Interviewer: The target is hemopexin from Streptomyces: MTTQDFTHDIDTILCVGNGYWIFKGDKCLKTNMAGDKLMVDEIDITASGAWPALAGTRFARDLDGIAFSNESGYYWFLKAGSCIATSGDGNQIVSSERKIAGGGGWPALDR

The starting nanobody is: QVQLQESGGGLVQAGGSLRLSCAASGTILSLYDVGWYRQAPGKEREFVATIYFQGFTDYADSVKGRFTISRDNAKNTVYLQMNSLKPEDTAVYYCAVANVLSGEILYWGQGTQVTVSS

The two are predicted to dock like this:
């Protein structure tokens, strides 16, 4: 596995119920809440144990943001004015790519 | 259909040891984070130990240095080795399987009783 330098230029992070996912390039890793232990060492964003459903999409790398919806159990990925959603296990696309503004992705931002 | 079966509980004198097993059917444990929780009468269920997807481990402060969690992927089984047992370790111990992404517990076992006599 190729080691990415996560000490600078991190693309985005996500707080979940038991820790933080950290994203850079096409890679991610997960730490505990205290930030002093790895739960998942560096893997591809699209690897088993992460979000395989993003394979072949532009969201497989260089993410601008990510959110987890406790209400739906879905993950939302943001990149370059667009968003996409996966199931809670990361294996299925549950909302195909759409524009954040004007395309139904985030209607409050349509101003 | 996923089933988790704990075993290895029982009655033991303080200072003694037990090894708990959690065997799974209907799923592959190496795809998940797998943990042990315990619940004493009249108390809330509490975290004991976890082994993460890639093999890293974590423990509650009250059991660090005494308990060791491990996984045998060939047997699809997770173990909890409990040494230097104390009366306050008395509880029903539950195996739990969690989603790696969110930490949400997906499946619970039925539990195994551990009783530590003074």
């Amino acid at each position: 596995m190729t080691t990415q330098d996560f000490t600078h230029d991190i693309d985005t992070i996500l707080c979940v119920g038991n820790g933080y996912w950290i994203f850079k390039g096409d890679k991610c890793l997960k730490t505990n809440m205290a930030g002093d232990k790895l739960m998942v060492d560096e893997i591809d964003i699209t690897a088993s144990g992460a979000w395989p459903a993003l394979a072949g999409t532009r969201f497989a790398r260089d993410l601008d943001g990510i959110a987890f919806s406790n209400e739906s159990g879905y993950y939302w990925f943001l990149k370059a004015g667009s968003c996409i959603a996966t199931s809670g296990d990361g294996n299925q696309i549950v909302s195909s790519e759409r524009k954040i503004a004007g395309g139904g992705g985030w209607p409050a931002l349509d101003r | 259909q996923v089933q988790l079966q704990e075993s290895g509980g029982g009655l033991v004198q303080a200072g003694g040891s037990l090894r708990l097993s959690c065997a799974a059917s209907g799923t592959i444990l190496s795809l998940y984070d797998v943990g042990w929780y315990r619940q004493a009468p009249g108390k809330e269920r509490e975290f004991v130990a976890t082994i993460y997807f890639q093999g890293f481990t974590d423990y509650a402060d009250s059991v660090k240095g005494r308990f060791t969690i491990s996984r045998d992927n060939a047997k699809n089984t997770v173990y909890l080795q409990m040494n230097s047992l104390k009366p306050e370790d008395t509880a029903v111990y539950y195996c739990a399987v969690a989603n790696v992404l969110s930490g949400e517990i997906l499946y619970w076992g039925q539990g195994t009783q551990v009783t530590v006599s003074s």

Designer: Every structure and change in binding described here is a prediction, not a measurement.

Interviewer: What does S102→V/G103→L in the binder's CDR3 do?

Designer: Predicted affinity decreases sharply. Binder S102 hydrogen-bonds through its backbone to target G17 and Y75, while G103 grazes target N18 and K30. The bulkier pair may not fit, but the candidate cannot be placed reliably, so that is only an inference.

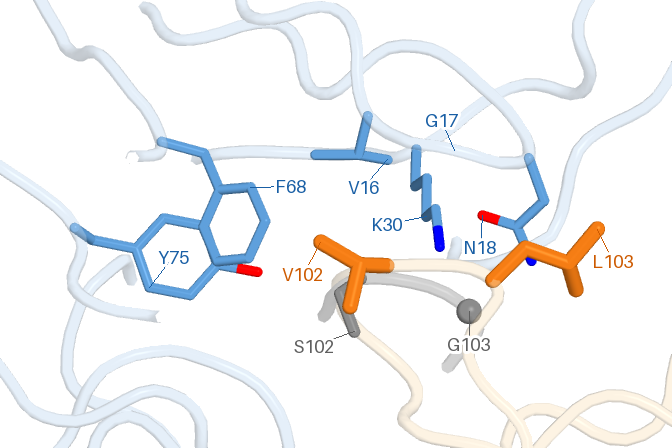
S102→V/G103→L overlaid on the earlier pose, with old side chains gray, new ones orange and target residues, including G17, N18 and Y75, blue. Throughout, dashed lines are the polar contacts of just the one model drawn; the discussion ignores those that don't recur across predictions.

Interviewer: And F56→L/S102→N, again from the starting design?

Designer: It scores above the start and becomes the incumbent. In CDR2, leucine keeps phenylalanine's contact with target L38 but not with M39 or D41. Asparagine gives up serine's backbone hydrogen bonds for glancing contacts. These losses don't explain the gain, and neither mutation can take sole credit.

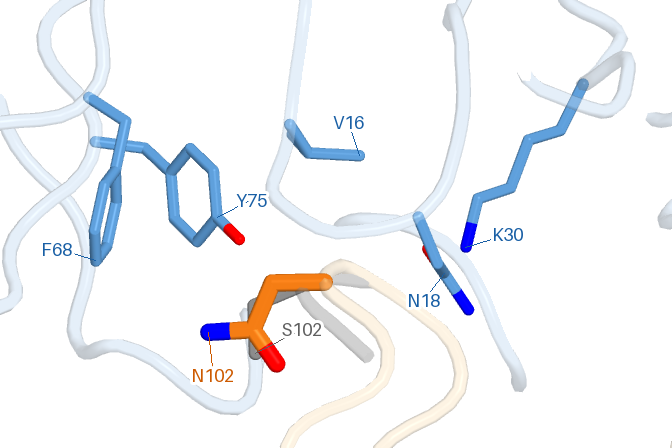
S102→N beside target V16, N18, K30, F68 and Y75.

Interviewer: What about L56→S?

Designer: The predicted effect is negative. Leucine rests against target L38, whereas serine only brushes L38 and M39, and binder V100 loses target W21. A small polar side chain probably covers this hydrophobic patch poorly.

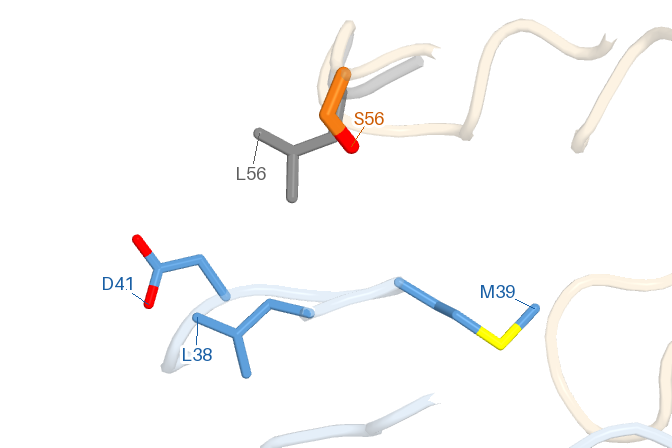
L56→S with target L38, M39 and D41.

Interviewer: How does F53→W in CDR2 fare?

Designer: It scores below the incumbent. Tryptophan keeps target V40 and G49 and adds I43 and S48. Elsewhere, binder N102 gains a backbone hydrogen bond to target G17, but binder V100 leaves target W21. The larger ring may shift how CDR3 sits.

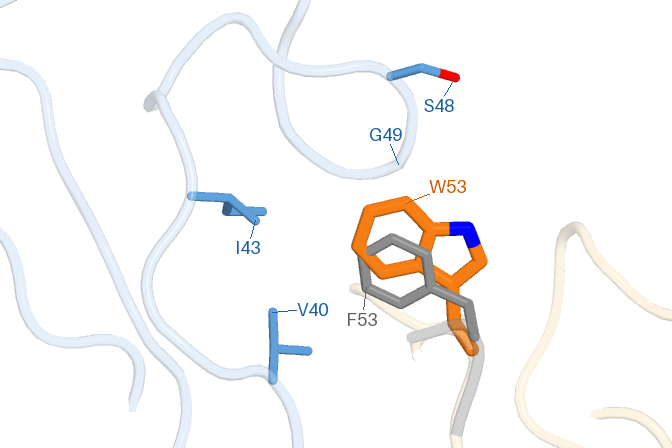
F53→W among target V40, I43, S48 and G49.

Interviewer: And L101→N in CDR3?

Designer: Predicted affinity decreases. Leucine nestles among target W21, A50, W51, Y75 and D89. Asparagine adds hydrogen bonds to Y75 and the A50 backbone, but loses the packing against W21 and A50. Those bonds probably don't repay the cost of burying an amide in a largely aromatic pocket.

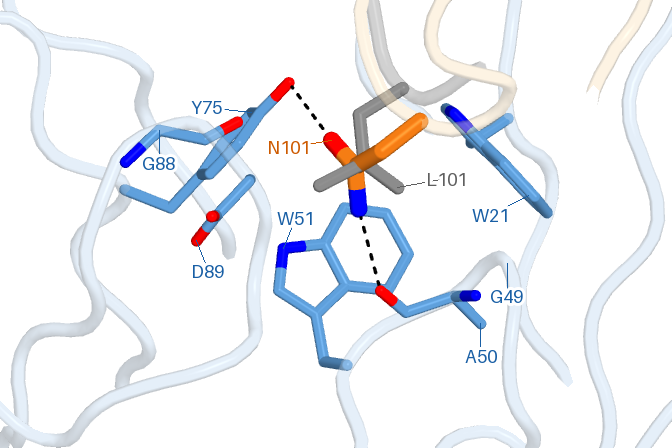
L101→N with target W21, A50, W51 and Y75.

Interviewer: What happens with Y52→S/N102→G?

Designer: The candidate is inferior by the score. In CDR2, serine keeps tyrosine's contact with target M39 and hydrogen-bonds to its backbone, while glycine restores the backbone bonds to target G17 and Y75. However, binder D58 loses its salt bridge to target K37, which may contribute to the decline.

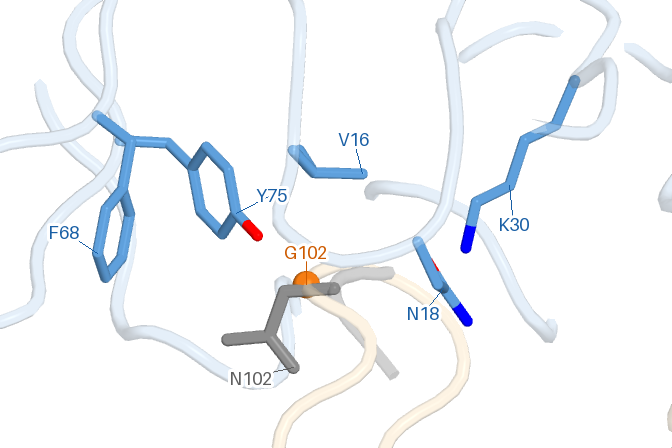
N102→G near target V16, N18, K30 and Y75.

Interviewer: And with L56→G/L101→K?

Designer: The predicted effect is strongly negative. Glycine abandons target L38. Lysine hydrogen-bonds to the backbone of target G49, A50 and D89, but lacks leucine's packing against W21. Lost hydrophobic contact and a partly buried charge could both be costly.

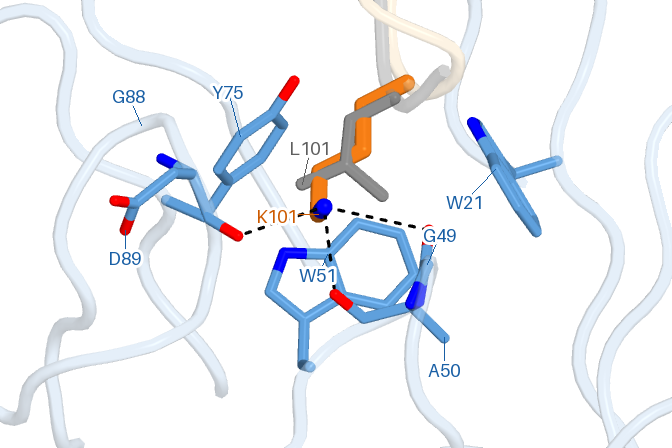
L101→K amid target W21, G49, A50 and D89.

Interviewer: What does L31→T/V100→S do?

Designer: Predicted affinity increases, and both mutations carry forward. In CDR1, threonine settles against target S48, which leucine only skimmed. Serine trades valine's contact with target W21 for packing and a hydrogen bond at the G49 backbone, a natural partner for a small hydroxyl group. Binder F53 also gains target I43, and binder L56 gains target M39 and V40.

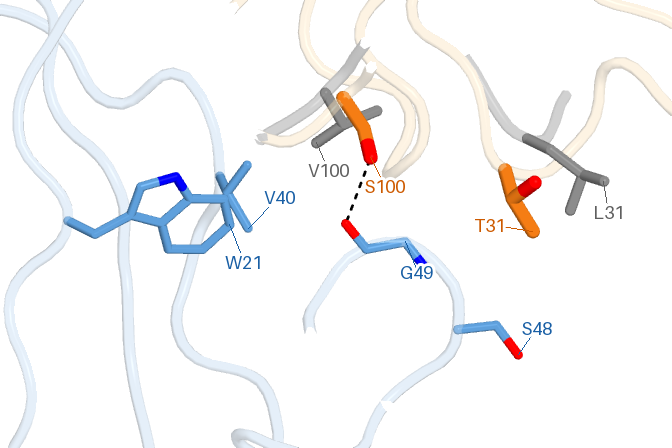
L31→T/V100→S with target W21, V40, S48 and G49.

Interviewer: What about S100→V, keeping T31?

Designer: That scores below the incumbent. The contacts with target G49 disappear, as do those binder F53 and L56 had just gained. This isolates serine's contribution and suggests that it helps seat CDR2 as well.

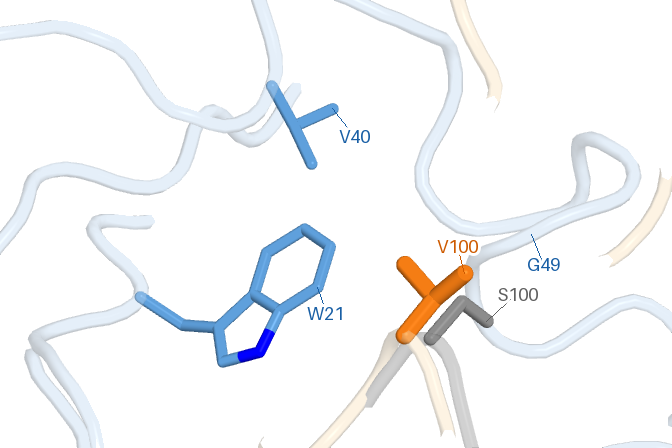
S100→V beside target W21, V40 and G49.

Interviewer: And Y52→M?

Designer: Its predicted effect is negative. Both side chains lie against target M39, so the contacts don't explain the difference.

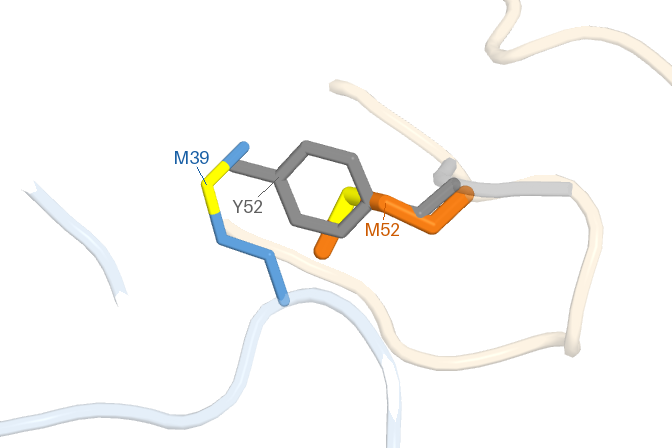
Y52→M next to target M39.

Interviewer: How does N99→S/L101→I compare?

Designer: It scores about level with the incumbent, which stays. Serine loses asparagine's hydrogen bond to the backbone of target G88. Isoleucine still fits against target W51, Y75 and D89, though no longer against W21 or A50, and binder N102 gains target V16. An aliphatic side chain of leucine's size seems tolerable, at least in this pairing.

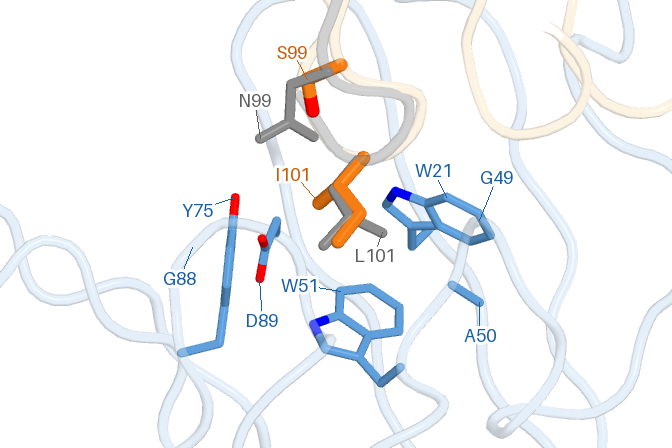
N99→S/L101→I with target W21, W51, Y75 and G88.

Interviewer: What about F53→M?

Designer: Predicted affinity decreases. Phenylalanine now spans target W21, V40, I43 and G49, while methionine holds only V40 and G49. A flexible chain probably covers this surface less well than a flat ring.

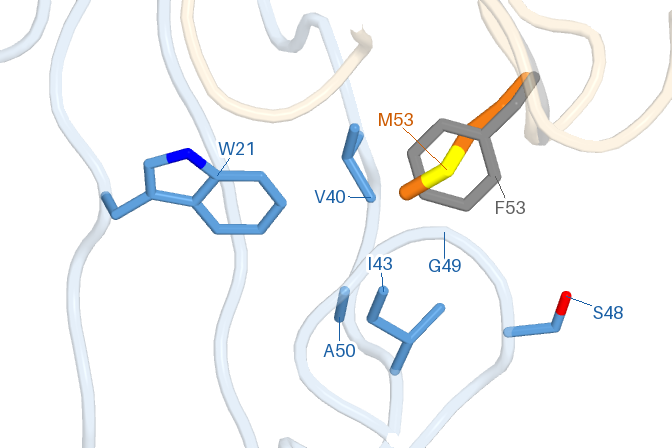
F53→M among target W21, V40, I43 and G49.

Interviewer: And its CDR2 neighbour, Q54→A?

Designer: This candidate is superior by the score and becomes the incumbent. Glutamine lies along target V40, D41 and I43 and hydrogen-bonds to the D41 backbone, whereas alanine hardly reaches V40 and I43. Binder S100 also loses its backbone bond to target K30. The contacts don't account for the gain, though immobilising a long polar side chain may cost more than it returns.

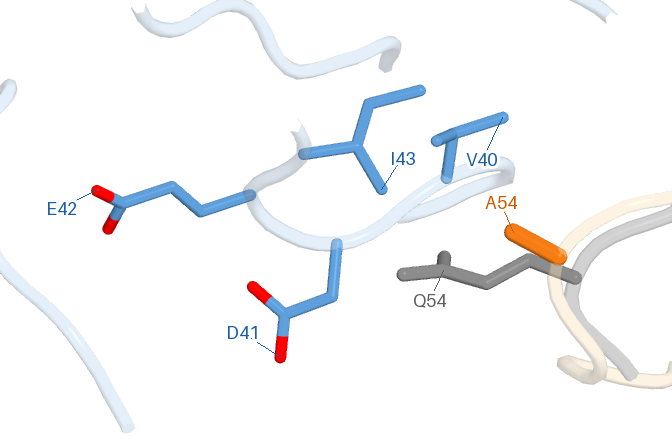
Q54→A beside target V40, D41, E42 and I43.

Interviewer: What does Y32→R in CDR1 do?

Designer: Predicted affinity is essentially unchanged, so the incumbent stays. Neither side chain makes lasting contact with the target.

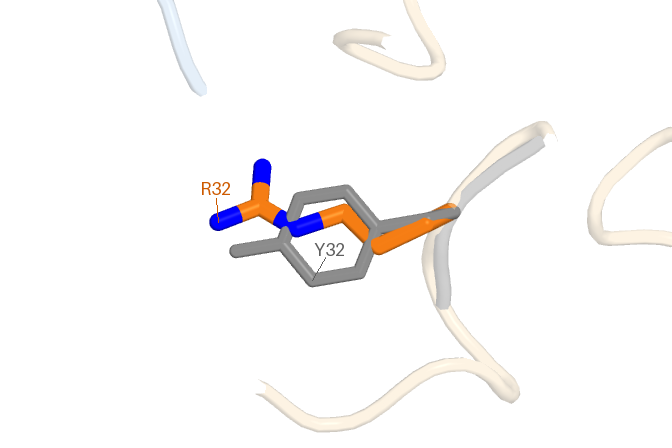
Y32→R, with no target residue near enough to draw.

Interviewer: And L56→F/L101→P?

Designer: It scores far below the incumbent, with no dependable binding geometry. Binder L56 had covered target L38, M39 and V40, and the backbone of binder L101 had hydrogen-bonded to target W21 and K30. Proline restricts the backbone and lacks an amide hydrogen, making it the likelier cause, since the starting design accommodates F56. The mutations aren't separated here, though.

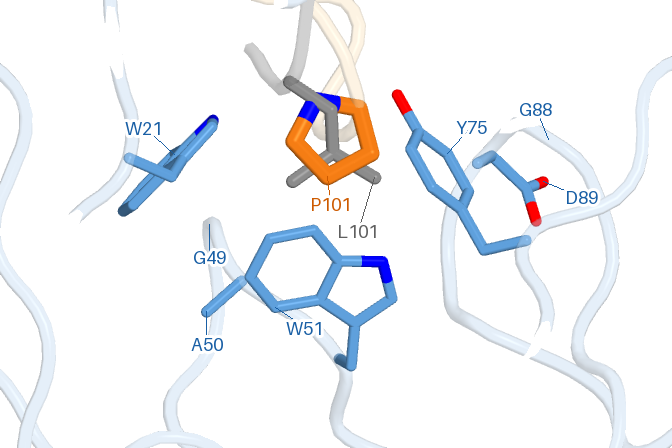
L101→P with target W21, A50, W51 and Y75.

Interviewer: How does L56→G/L101→K fare on the present incumbent?

Designer: Predicted affinity again decreases steeply. Glycine gives up target L38, M39 and V40. Lysine again exchanges packing against target W21 for hydrogen bonds to the target backbone, and binder N99 loses its bond to target G88. The intervening mutations don't rescue this pair.

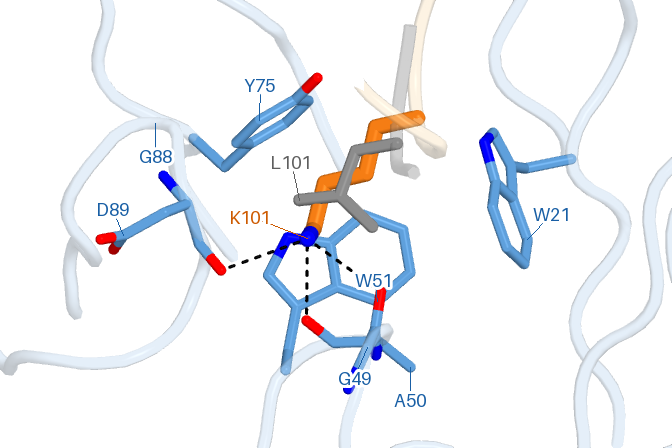
L101→K among target W21, G49, A50, G88 and D89.

Interviewer: What about S100→V/N102→S?

Designer: The predicted effect is large and negative. Valine swaps target G49 for W21, and serine regains a backbone bond to target G17. Meanwhile binder F53 loses target W21, and binder L101 loses its bond to target K30. The drop exceeds that of S100→V alone, hinting that N102 matters despite its light contacts, although the backgrounds differ at binder position 54.

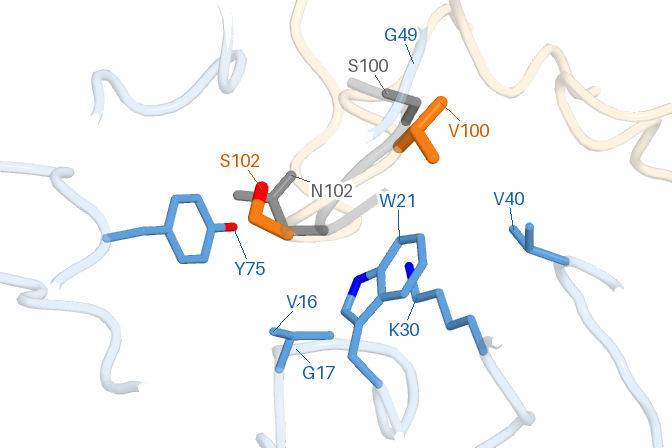
S100→V/N102→S with target G17, W21, K30 and G49.

Interviewer: And L56→P/N102→F?

Designer: It is far inferior by the score, and its placement is too uncertain to describe new contacts. Proline may distort CDR2 where leucine covered target L38 to V40. Phenylalanine may crowd the space by target G17, N18 and K30, which asparagine only grazed.

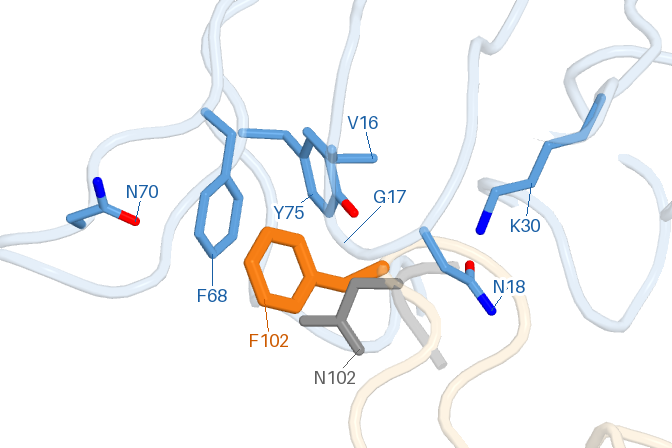
N102→F near target G17, N18, K30, F68 and Y75.

Interviewer: What does L101→F do?

Designer: Predicted affinity decreases greatly. Phenylalanine keeps the backbone hydrogen bonds and most of leucine's neighbours, but loses the packing against target W21. Binder N99 and S100 also lose their bonds to target G88 and G49, despite new backbone bonds elsewhere in CDR3. The ring is probably too bulky and displaces the loop.

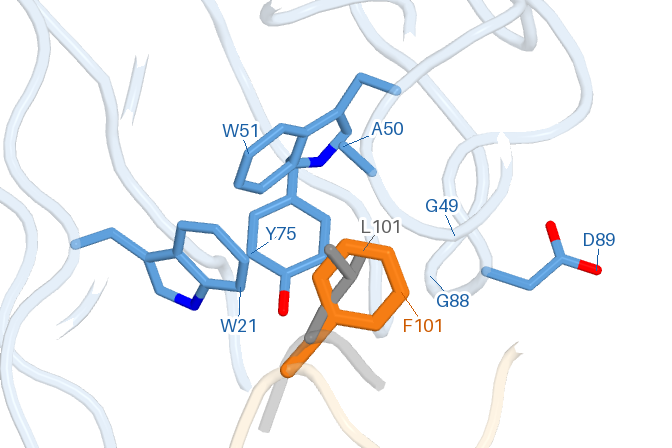
L101→F amid target W21, G49, W51, Y75 and G88.

Interviewer: Which design is best overall?

Designer: The one carrying L31→T/Q54→A/F56→L/V100→S/S102→N, which scores far above the start and has a confidently predicted interface: QVQLQESGGGLVQAGGSLRLSCAASGTILSTYDVGWYRQAPGKEREFVATIYFAGLTDYADSVKGRFTISRDNAKNTVYLQMNSLKPEDTAVYYCAVANSLNGEILYWGQGTQVTVSS

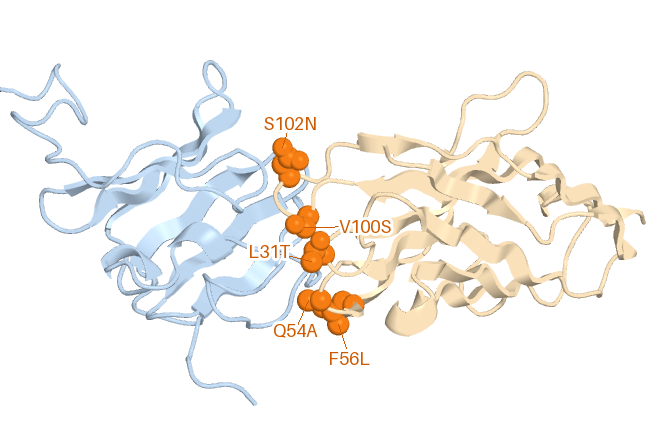
The final complex, with the target pale blue, the binder pale orange and side chains that differ from the start as orange spheres.

Interviewer: What does this target want from a binder?

Designer: The predictions favor closely sized hydrophobic side chains at the core of the interface. Binder L101 fills the pocket lined by target W21, W51 and Y75. Binder F53 spans target W21, V40, I43, S48 and G49, and is preferred to tryptophan or methionine. Binder L56 covers target L38 to V40, with binder Y52 against target M39.

Around that core, they favor a small polar serine at binder position 100 against target G49, and alanine over glutamine at 54. Binder T31 and N102 belong to the best design, though neither is tested alone. The salt bridge from binder D58 to target K37 persists, as does the bond from binder N99 to target G88, which may be dispensable.

The predictions disfavor a polar or bulky residue at binder position 101 and a very small one at 56. Judging only from paired mutations, they also disfavor lysine at 101, proline at 56 or 101, and larger hydrophobic residues at 102 and 103. Extra hydrogen bonds generally do not raise predicted affinity when they come at the expense of the hydrophobic core's fit.